# Changing a minibinder against a CheW-like protein

The target is a CheW-like domain-containing protein from Bacillota.

Target sequence: MAAQATTAANTAERLDDLHGRYLTFHMGKIVYGIELAHVLDIVNVPMITRVPGLPNYIKGIINLRGKVAPVIDVRLKFNQPERAYDDKTCIIVVSIRDMKVGLIVDSVVEVLTIDDSESSPPPDLGINSSDKYLKSIAKVEGRGVIMNIDCEKFFQNDLNPF

Starting binder sequence: SYYLAFRRVDIGDQSFRILLLNNQLVVIKEQDGKSSELIYRLTDDELDDLYNDEDFAREMSDEIADILDVEDPDKFFDEFKELIKEAFQ

Structure prediction before any mutation:
Amino acid sequence: MAAQATTAANTAERLDDLHGRYLTFHMGKIVYGIELAHVLDIVNVPMITRVPGLPNYIKGIINLRGKVAPVIDVRLKFNQPERAYDDKTCIIVVSIRDMKVGLIVDSVVEVLTIDDSESSPPPDLGINSSDKYLKSIAKVEGRGVIMNIDCEKFFQNDLNPF
Amino acid sequence: SYYLAFRRVDIGDQSFRILLLNNQLVVIKEQDGKSSELIYRLTDDELDDLYNDEDFAREMSDEIADILDVEDPDKFFDEFKELIKEAFQ
Repeated sequence: MAAQATTAANTAERLDDLHGRYLTFHMGKIVYGIELAHVLDIVNVPMITRVPGLPNYIKGIINLRGKVAPVIDVRLKFNQPERAYDDKTCIIVVSIRDMKVGLIVDSVVEVLTIDDSESSPPPDLGINSSDKYLKSIAKVEGRGVIMNIDCEKFFQNDLNPF
Repeated sequence: SYYLAFRRVDIGDQSFRILLLNNQLVVIKEQDGKSSELIYRLTDDELDDLYNDEDFAREMSDEIADILDVEDPDKFFDEFKELIKEAFQ
């Protein structure tokens, strides 16, 4: 009864806001993070309606419960080779400036709390397309390196056509 | 295995986002411009019990509803059950 719930919940964690919470996902061998506060939904890849005249990484639009939203292939946005979608491929739906945008990713991994002490500014490489979209790089014990995306920077040039 | 389901639930002026991702259960409450969250890390047996034992699922849902002051715990449980069904299909 109540004892069964307490045995399930010994590691329950409560925060008054979403500070330091990230949804992590794979893009190839690299793990990226996005702040959980931006995440509205996680869905399987539905039929995508192509819209001519957009960059190749904007795959088109999808129907999200009767509303249309654009979808971005994150591999193509980062100038990585396109791959066929499979049963682990999903769309992370995010909200930026009251707009809904879907991000096609290889797979979601987990939700993590990342302390500020685990985060560093992104490297000043100046050459990698993903570097300009990062807010931080985190080294998390037992997990390795997580590349945390700044959603505002990620969508900066993409939101104008919509 | 790979378990993933995400549901949004509105109960009055409370908004909830519920994510089951493998052994993680995440519940985010938004109300009056403020957010709070719970994260549970489940054992494999507890994850199986969520699907196979409705009393276990109800007890967990009721605990969450108490901690987050859910206004309609029965509606929350109905959505919680749908989340579990989606994750295991």

All structures and outcomes here are computer predictions, untested by experiment.

## Glu37Lys/Ile67Trp

What happens with lysine on the binder's fourth strand and tryptophan in its second helix?

Binding is predicted to weaken greatly. Glu37 forms a salt bridge with target Arg21, whereas Lys37 puts positive charge beside it, a likely penalty. Trp67 newly touches target Arg14, but its effect cannot be separated. The starting binder remains the working design.

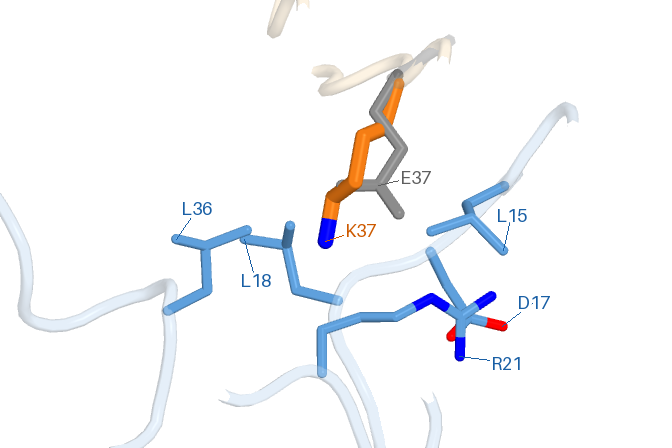
Glu37Lys near target Leu15, Leu18 and Arg21, with the old side chain gray, the new one orange and target residues blue. Each close-up shows one of several predicted models, with close polar atoms joined by dashes; the text goes by what most predictions agree on, which may be fewer bonds.

## Tyr2Leu/Glu37Arg

How does arginine at 37 fare alongside leucine in the opening loop?

This mutant is predicted to impair binding severely, and it cannot be placed reliably. Losing Tyr2's hydrogen bond to the backbone of target Val108 may matter, as may facing target Arg21 with another arginine.

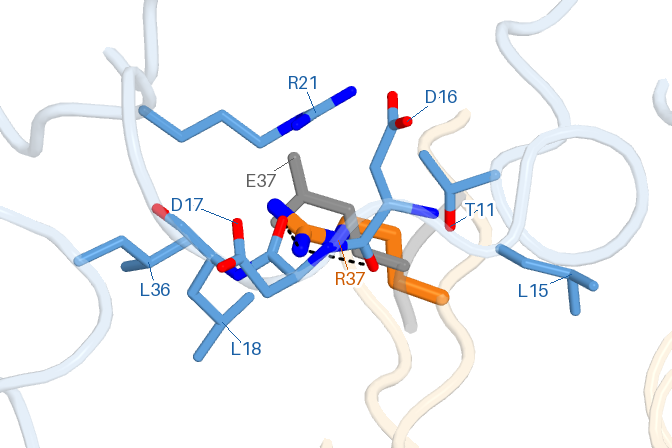
Glu37Arg near target Leu15, Leu18 and Arg21.

## Gln24Met/Phe56His

What about methionine on the third strand and histidine in the second helix?

Predicted binding weakens sharply, leaving the binder's position uncertain. Gln24 hydrogen-bonds to the backbone of target Val111, which methionine's side chain cannot mimic. Phe56 has no stable target contact but may support the fold.

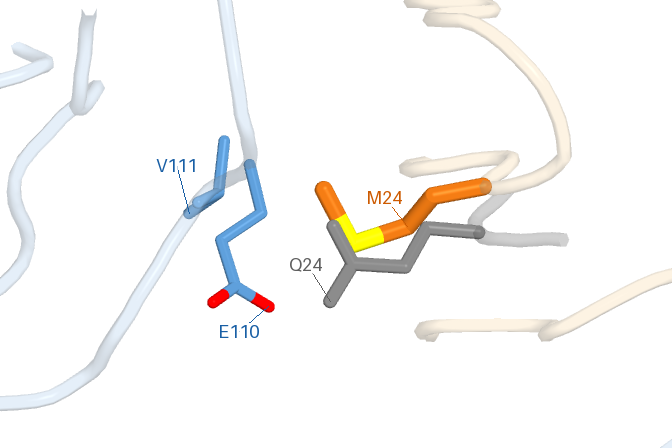
Gln24Met beside target Glu110 and Val111.

## Glu37Ala/Glu46Asp

What comes of shortening side chains on the fourth strand and first helix?

The pair is predicted to strengthen binding and becomes the working design. Ala37 gives up the salt bridge but gains a backbone-to-backbone hydrogen bond with target Leu15, while binder Ser35 meets target Leu18. The strand may sit more snugly. Position 46 has no lasting contact either way, though neither change is tested alone.

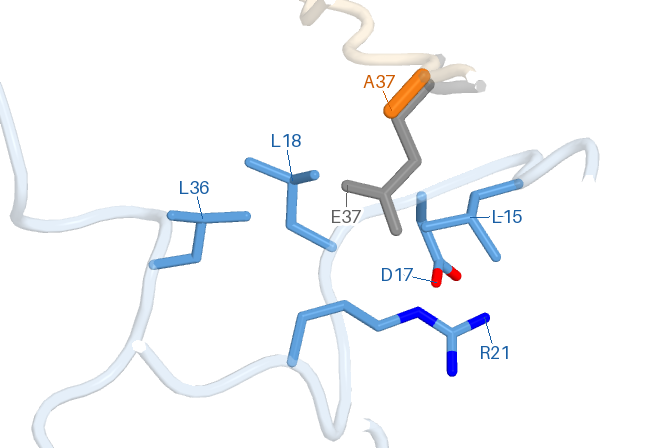
Glu37Ala near target Leu15, Leu18 and Arg21.

## Gln24Tyr/Asp53Leu

How does tyrosine do at 24, with leucine replacing a loop aspartate?

The changes are predicted to weaken binding greatly, and no dependable complex emerges. Tyrosine may be unable to reproduce Gln24's hydrogen bond to target Val111. Asp53 has no regular target contact, but could matter to its loop.

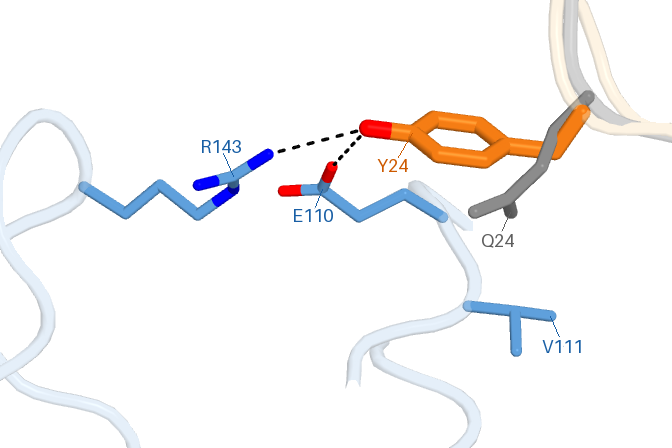
Gln24Tyr near target Glu110, Val111 and Arg143.

## Ser35Gln

What does a longer polar side chain do on the fourth strand?

It is predicted to improve binding, so Gln35 joins the working design. Both serine and glutamine touch target Leu18, and binder Ile28 now loses that contact. Glutamine may cover the leucine better, though the contacts do not settle this.

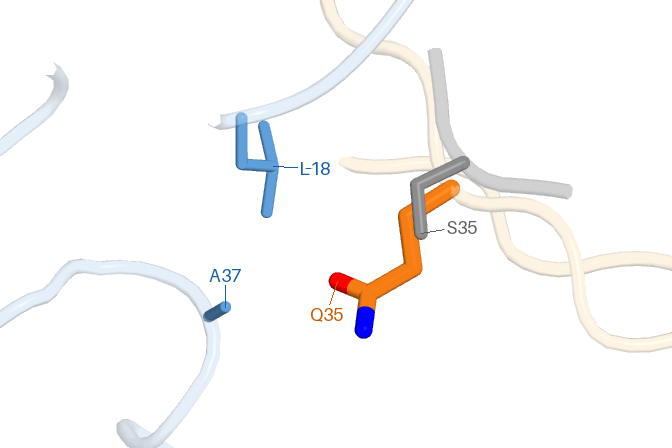
Ser35Gln near target Leu18 and Ala37.

## Ala37Glu

What if glutamate returns to position 37?

Binding is predicted to weaken markedly, so Ala37 stays. Glu37 restores the salt bridge with target Arg21 and keeps the backbone bond to target Leu15. However, binder residues 37 and 39 both stop nestling against Leu15 and lean on Arg21, suggesting that Glu37 and Ile39 crowd each other.

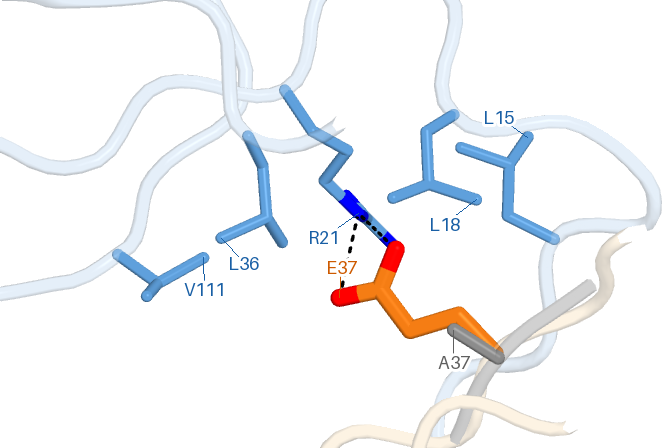
Ala37Glu near target Leu15, Leu18 and Arg21.

## Ala37Glu/Ile39Ser

And if that glutamate comes with serine two places along the strand?

The combination is predicted to strengthen binding and becomes the working design. Glu37 now rests against target Leu15 and Leu18 while bridging to Arg21. Ser39 keeps the backbone bond to target Glu13, and binder Arg41 and Ile67 gain backbone hydrogen bonds with target Thr11 and Arg14, respectively. Only Ser39 distinguishes this mutant from the previous one, and its small size probably makes room for glutamate.

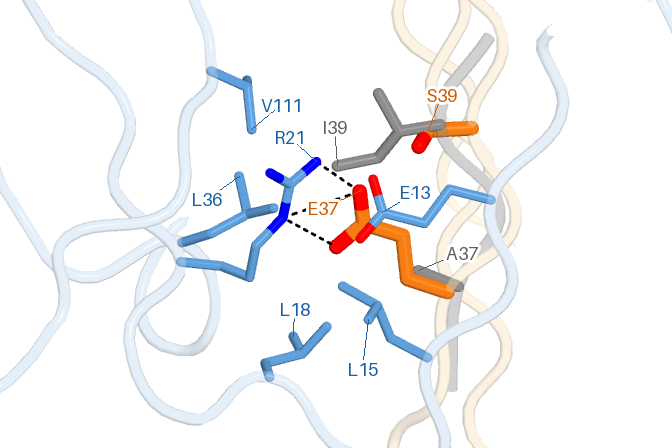
Ala37Glu/Ile39Ser near target Glu13, Leu15, Leu18 and Arg21.

## Phe6His/Arg17Ser

What follows from histidine on the first strand and serine on the second?

Together they are predicted to impair binding heavily. His6 hydrogen-bonds to target Asp41 and the Ile42 backbone, but gives up Phe6's nonpolar contact with Leu40 and Ile42. Ser17 loses Arg17's contact with target Leu40 and its hydrogen bond to the Val39 backbone. Either loss could outweigh the new bonds.

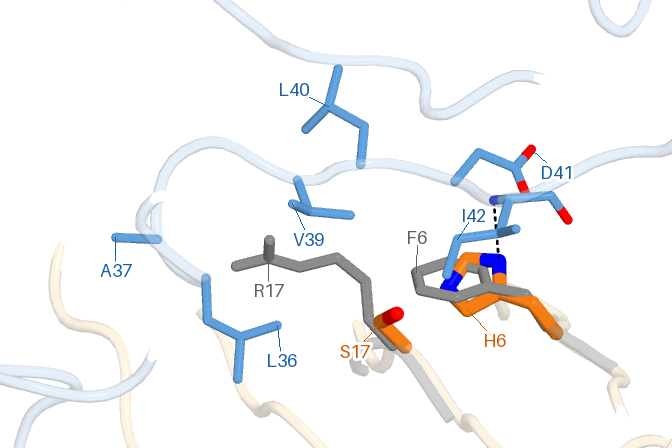
Phe6His/Arg17Ser near target Val39, Leu40, Asp41 and Ile42.

## Asp46Asn

Does removing a charge from the first helix matter?

Predicted binding is essentially unchanged, and Asp46 stays. Aspartate only grazes target Thr7 and Ala8, and asparagine makes no consistent contact, as expected of a peripheral position.

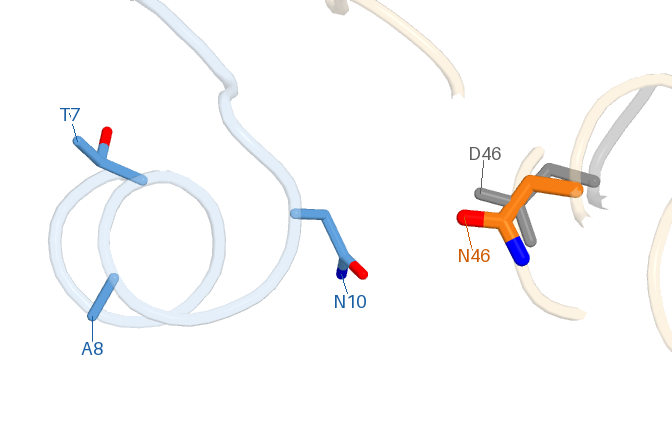
Asp46Asn near target Thr7, Ala8 and Asn10.

## Leu21Met/Glu37Lys

How does methionine on the second strand combine with lysine at 37?

Binding is predicted to weaken drastically, with no trustworthy placement of the binder. Lysine again replaces target Arg21's acidic partner with a like charge. Flexible methionine may also disturb Leu21's fit against target Val108, Val109 and Glu110.

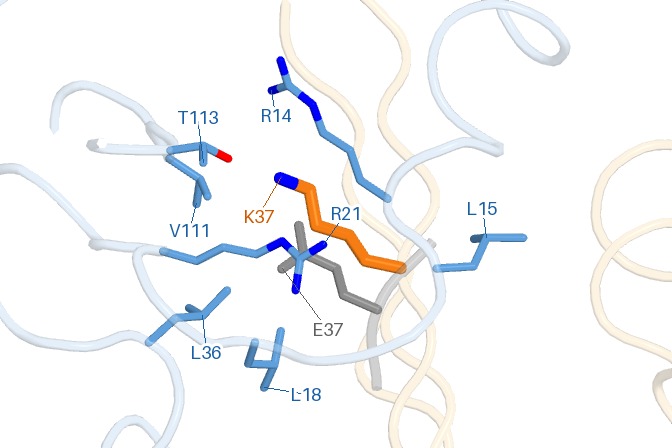
Glu37Lys near target Leu15, Leu18 and Arg21.

## Arg17His/Ser39Ile

What happens with histidine at 17 and isoleucine back at 39?

The mutant is predicted to impair binding greatly, and its arrangement is uncertain. It recreates the possibly crowded Glu37 and Ile39 pairing. Histidine may also be too short for Arg17's hydrogen bond to target Val39.

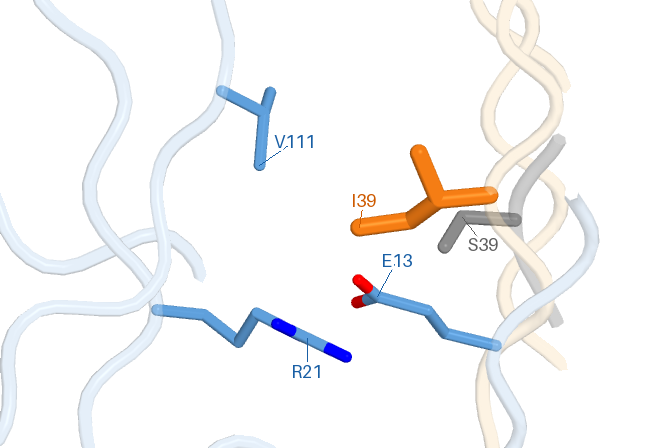
Ser39Ile near target Glu13, Arg21 and Val111.

## Tyr40Glu/Asp46Glu

What do glutamates do on the fourth strand and first helix?

They leave predicted binding about level, and neither is kept. Tyr40 lies against target Ala8, Ala9 and Ala12; Glu40 retains only Ala12, which binder Leu38 now also touches. Glu46 makes no stable contact. The aromatic ring appears dispensable here.

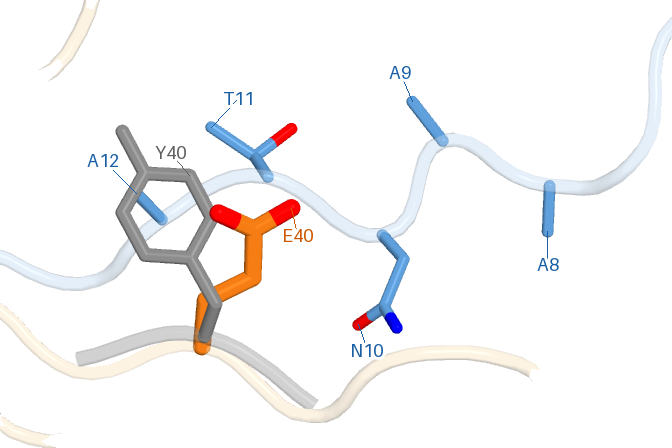
Tyr40Glu near target Ala8, Ala9 and Ala12.

## Glu37Ala/Phe56Tyr

How does alanine at 37 fare now, with tyrosine in the second helix?

This pair is predicted to weaken binding substantially. Ala37 loses the salt bridge to target Arg21 and the backbone bond to Leu15, while Tyr56 merely brushes target Ala8. With small Ser39 nearby, alanine may leave the site underfilled, though tyrosine could share the blame.

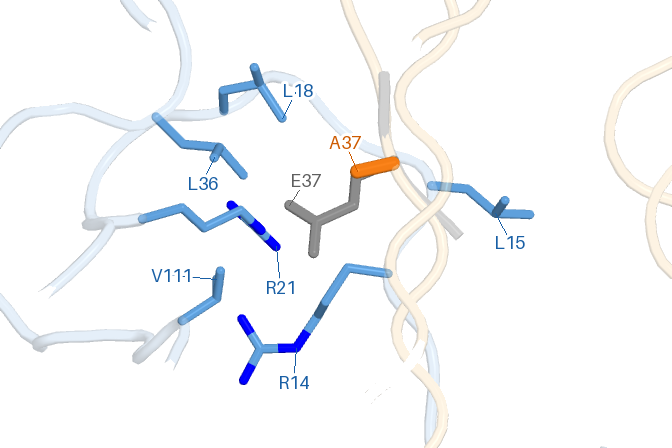
Glu37Ala near target Leu15, Leu18 and Arg21.

## Leu4His/Glu37Asp

What about histidine on the first strand and a shorter acid at 37?

They are predicted to impair binding, and the working design stands. His4 gains a hydrogen bond to target Asn44 but loses Leu4's contacts with Ile42 and Val108. Asp37 keeps the salt bridge and backbone bond, yet no longer fits against target Leu15. Reduced nonpolar contact at either site may be responsible.

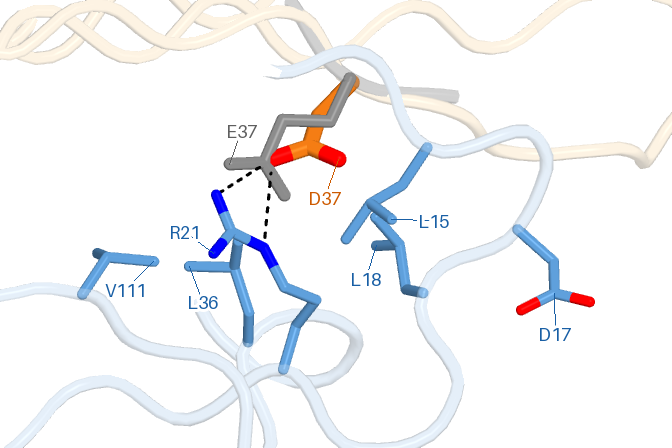
Glu37Asp near target Leu15, Leu18 and Arg21.

## Leu4Met/Leu21Phe

What happens when these strand leucines become other nonpolar residues?

Binding is predicted to weaken considerably. Met4 leaves target Val108 and reaches Val43 and Asn44, while Phe21 leaves Val109 and reaches Leu23, Ile42 and Val111. Binder Tyr2 loses its hydrogen bond to target Val108, and Phe6 its contact with Ile42. Although binder Asn22 gains hydrogen bonds, the new shapes may displace well-fitted neighbors.

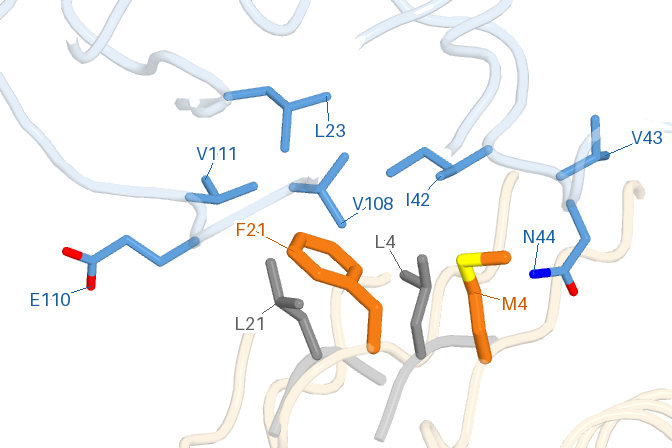
Leu4Met/Leu21Phe near target Leu23, Ile42, Val108 and Val111.

## The resulting design

The best design comes from the Ala37Glu/Ile39Ser mutant and differs from the start by Ser35Gln/Ile39Ser/Glu46Asp. It is predicted to bind far more strongly, with a confidently modelled interface.

Final binder sequence: SYYLAFRRVDIGDQSFRILLLNNQLVVIKEQDGKQSELSYRLTDDDLDDLYNDEDFAREMSDEIADILDVEDPDKFFDEFKELIKEAFQ

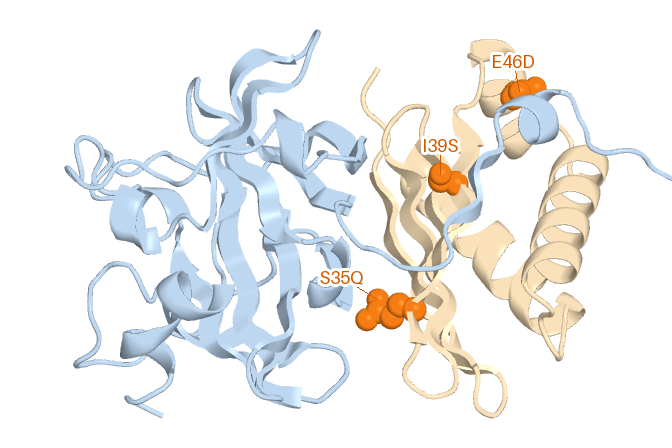
The final complex, with the target pale blue, the binder pale orange and side chains that differ from the start as orange spheres.

## What does this target want from a binder?

The predictions favor a fourth strand that pairs with the backbone of target Glu13 and Leu15. Glutamate at binder position 37 suits target Arg21 when position 39 is a small serine, and glutamine at 35 suits target Leu18. Alanine at 37 is favored only in the company of Ile39.

Elsewhere, the predictions favor keeping binder Leu4, Phe6 and Leu21 against the largely nonpolar surface around target Leu40, Ile42 and Val108. They also favor Tyr2, Arg17 and Gln24 as hydrogen-bond partners for the target's backbone. These positions are only changed in pairs, so their individual importance is inferred. Positions 40 and 46 appear tolerant.

The modelling argues against positive charge at 37, Ile39 beside Glu37, histidine in place of the nonpolar first-strand residues, and added bulk where leucines already fit.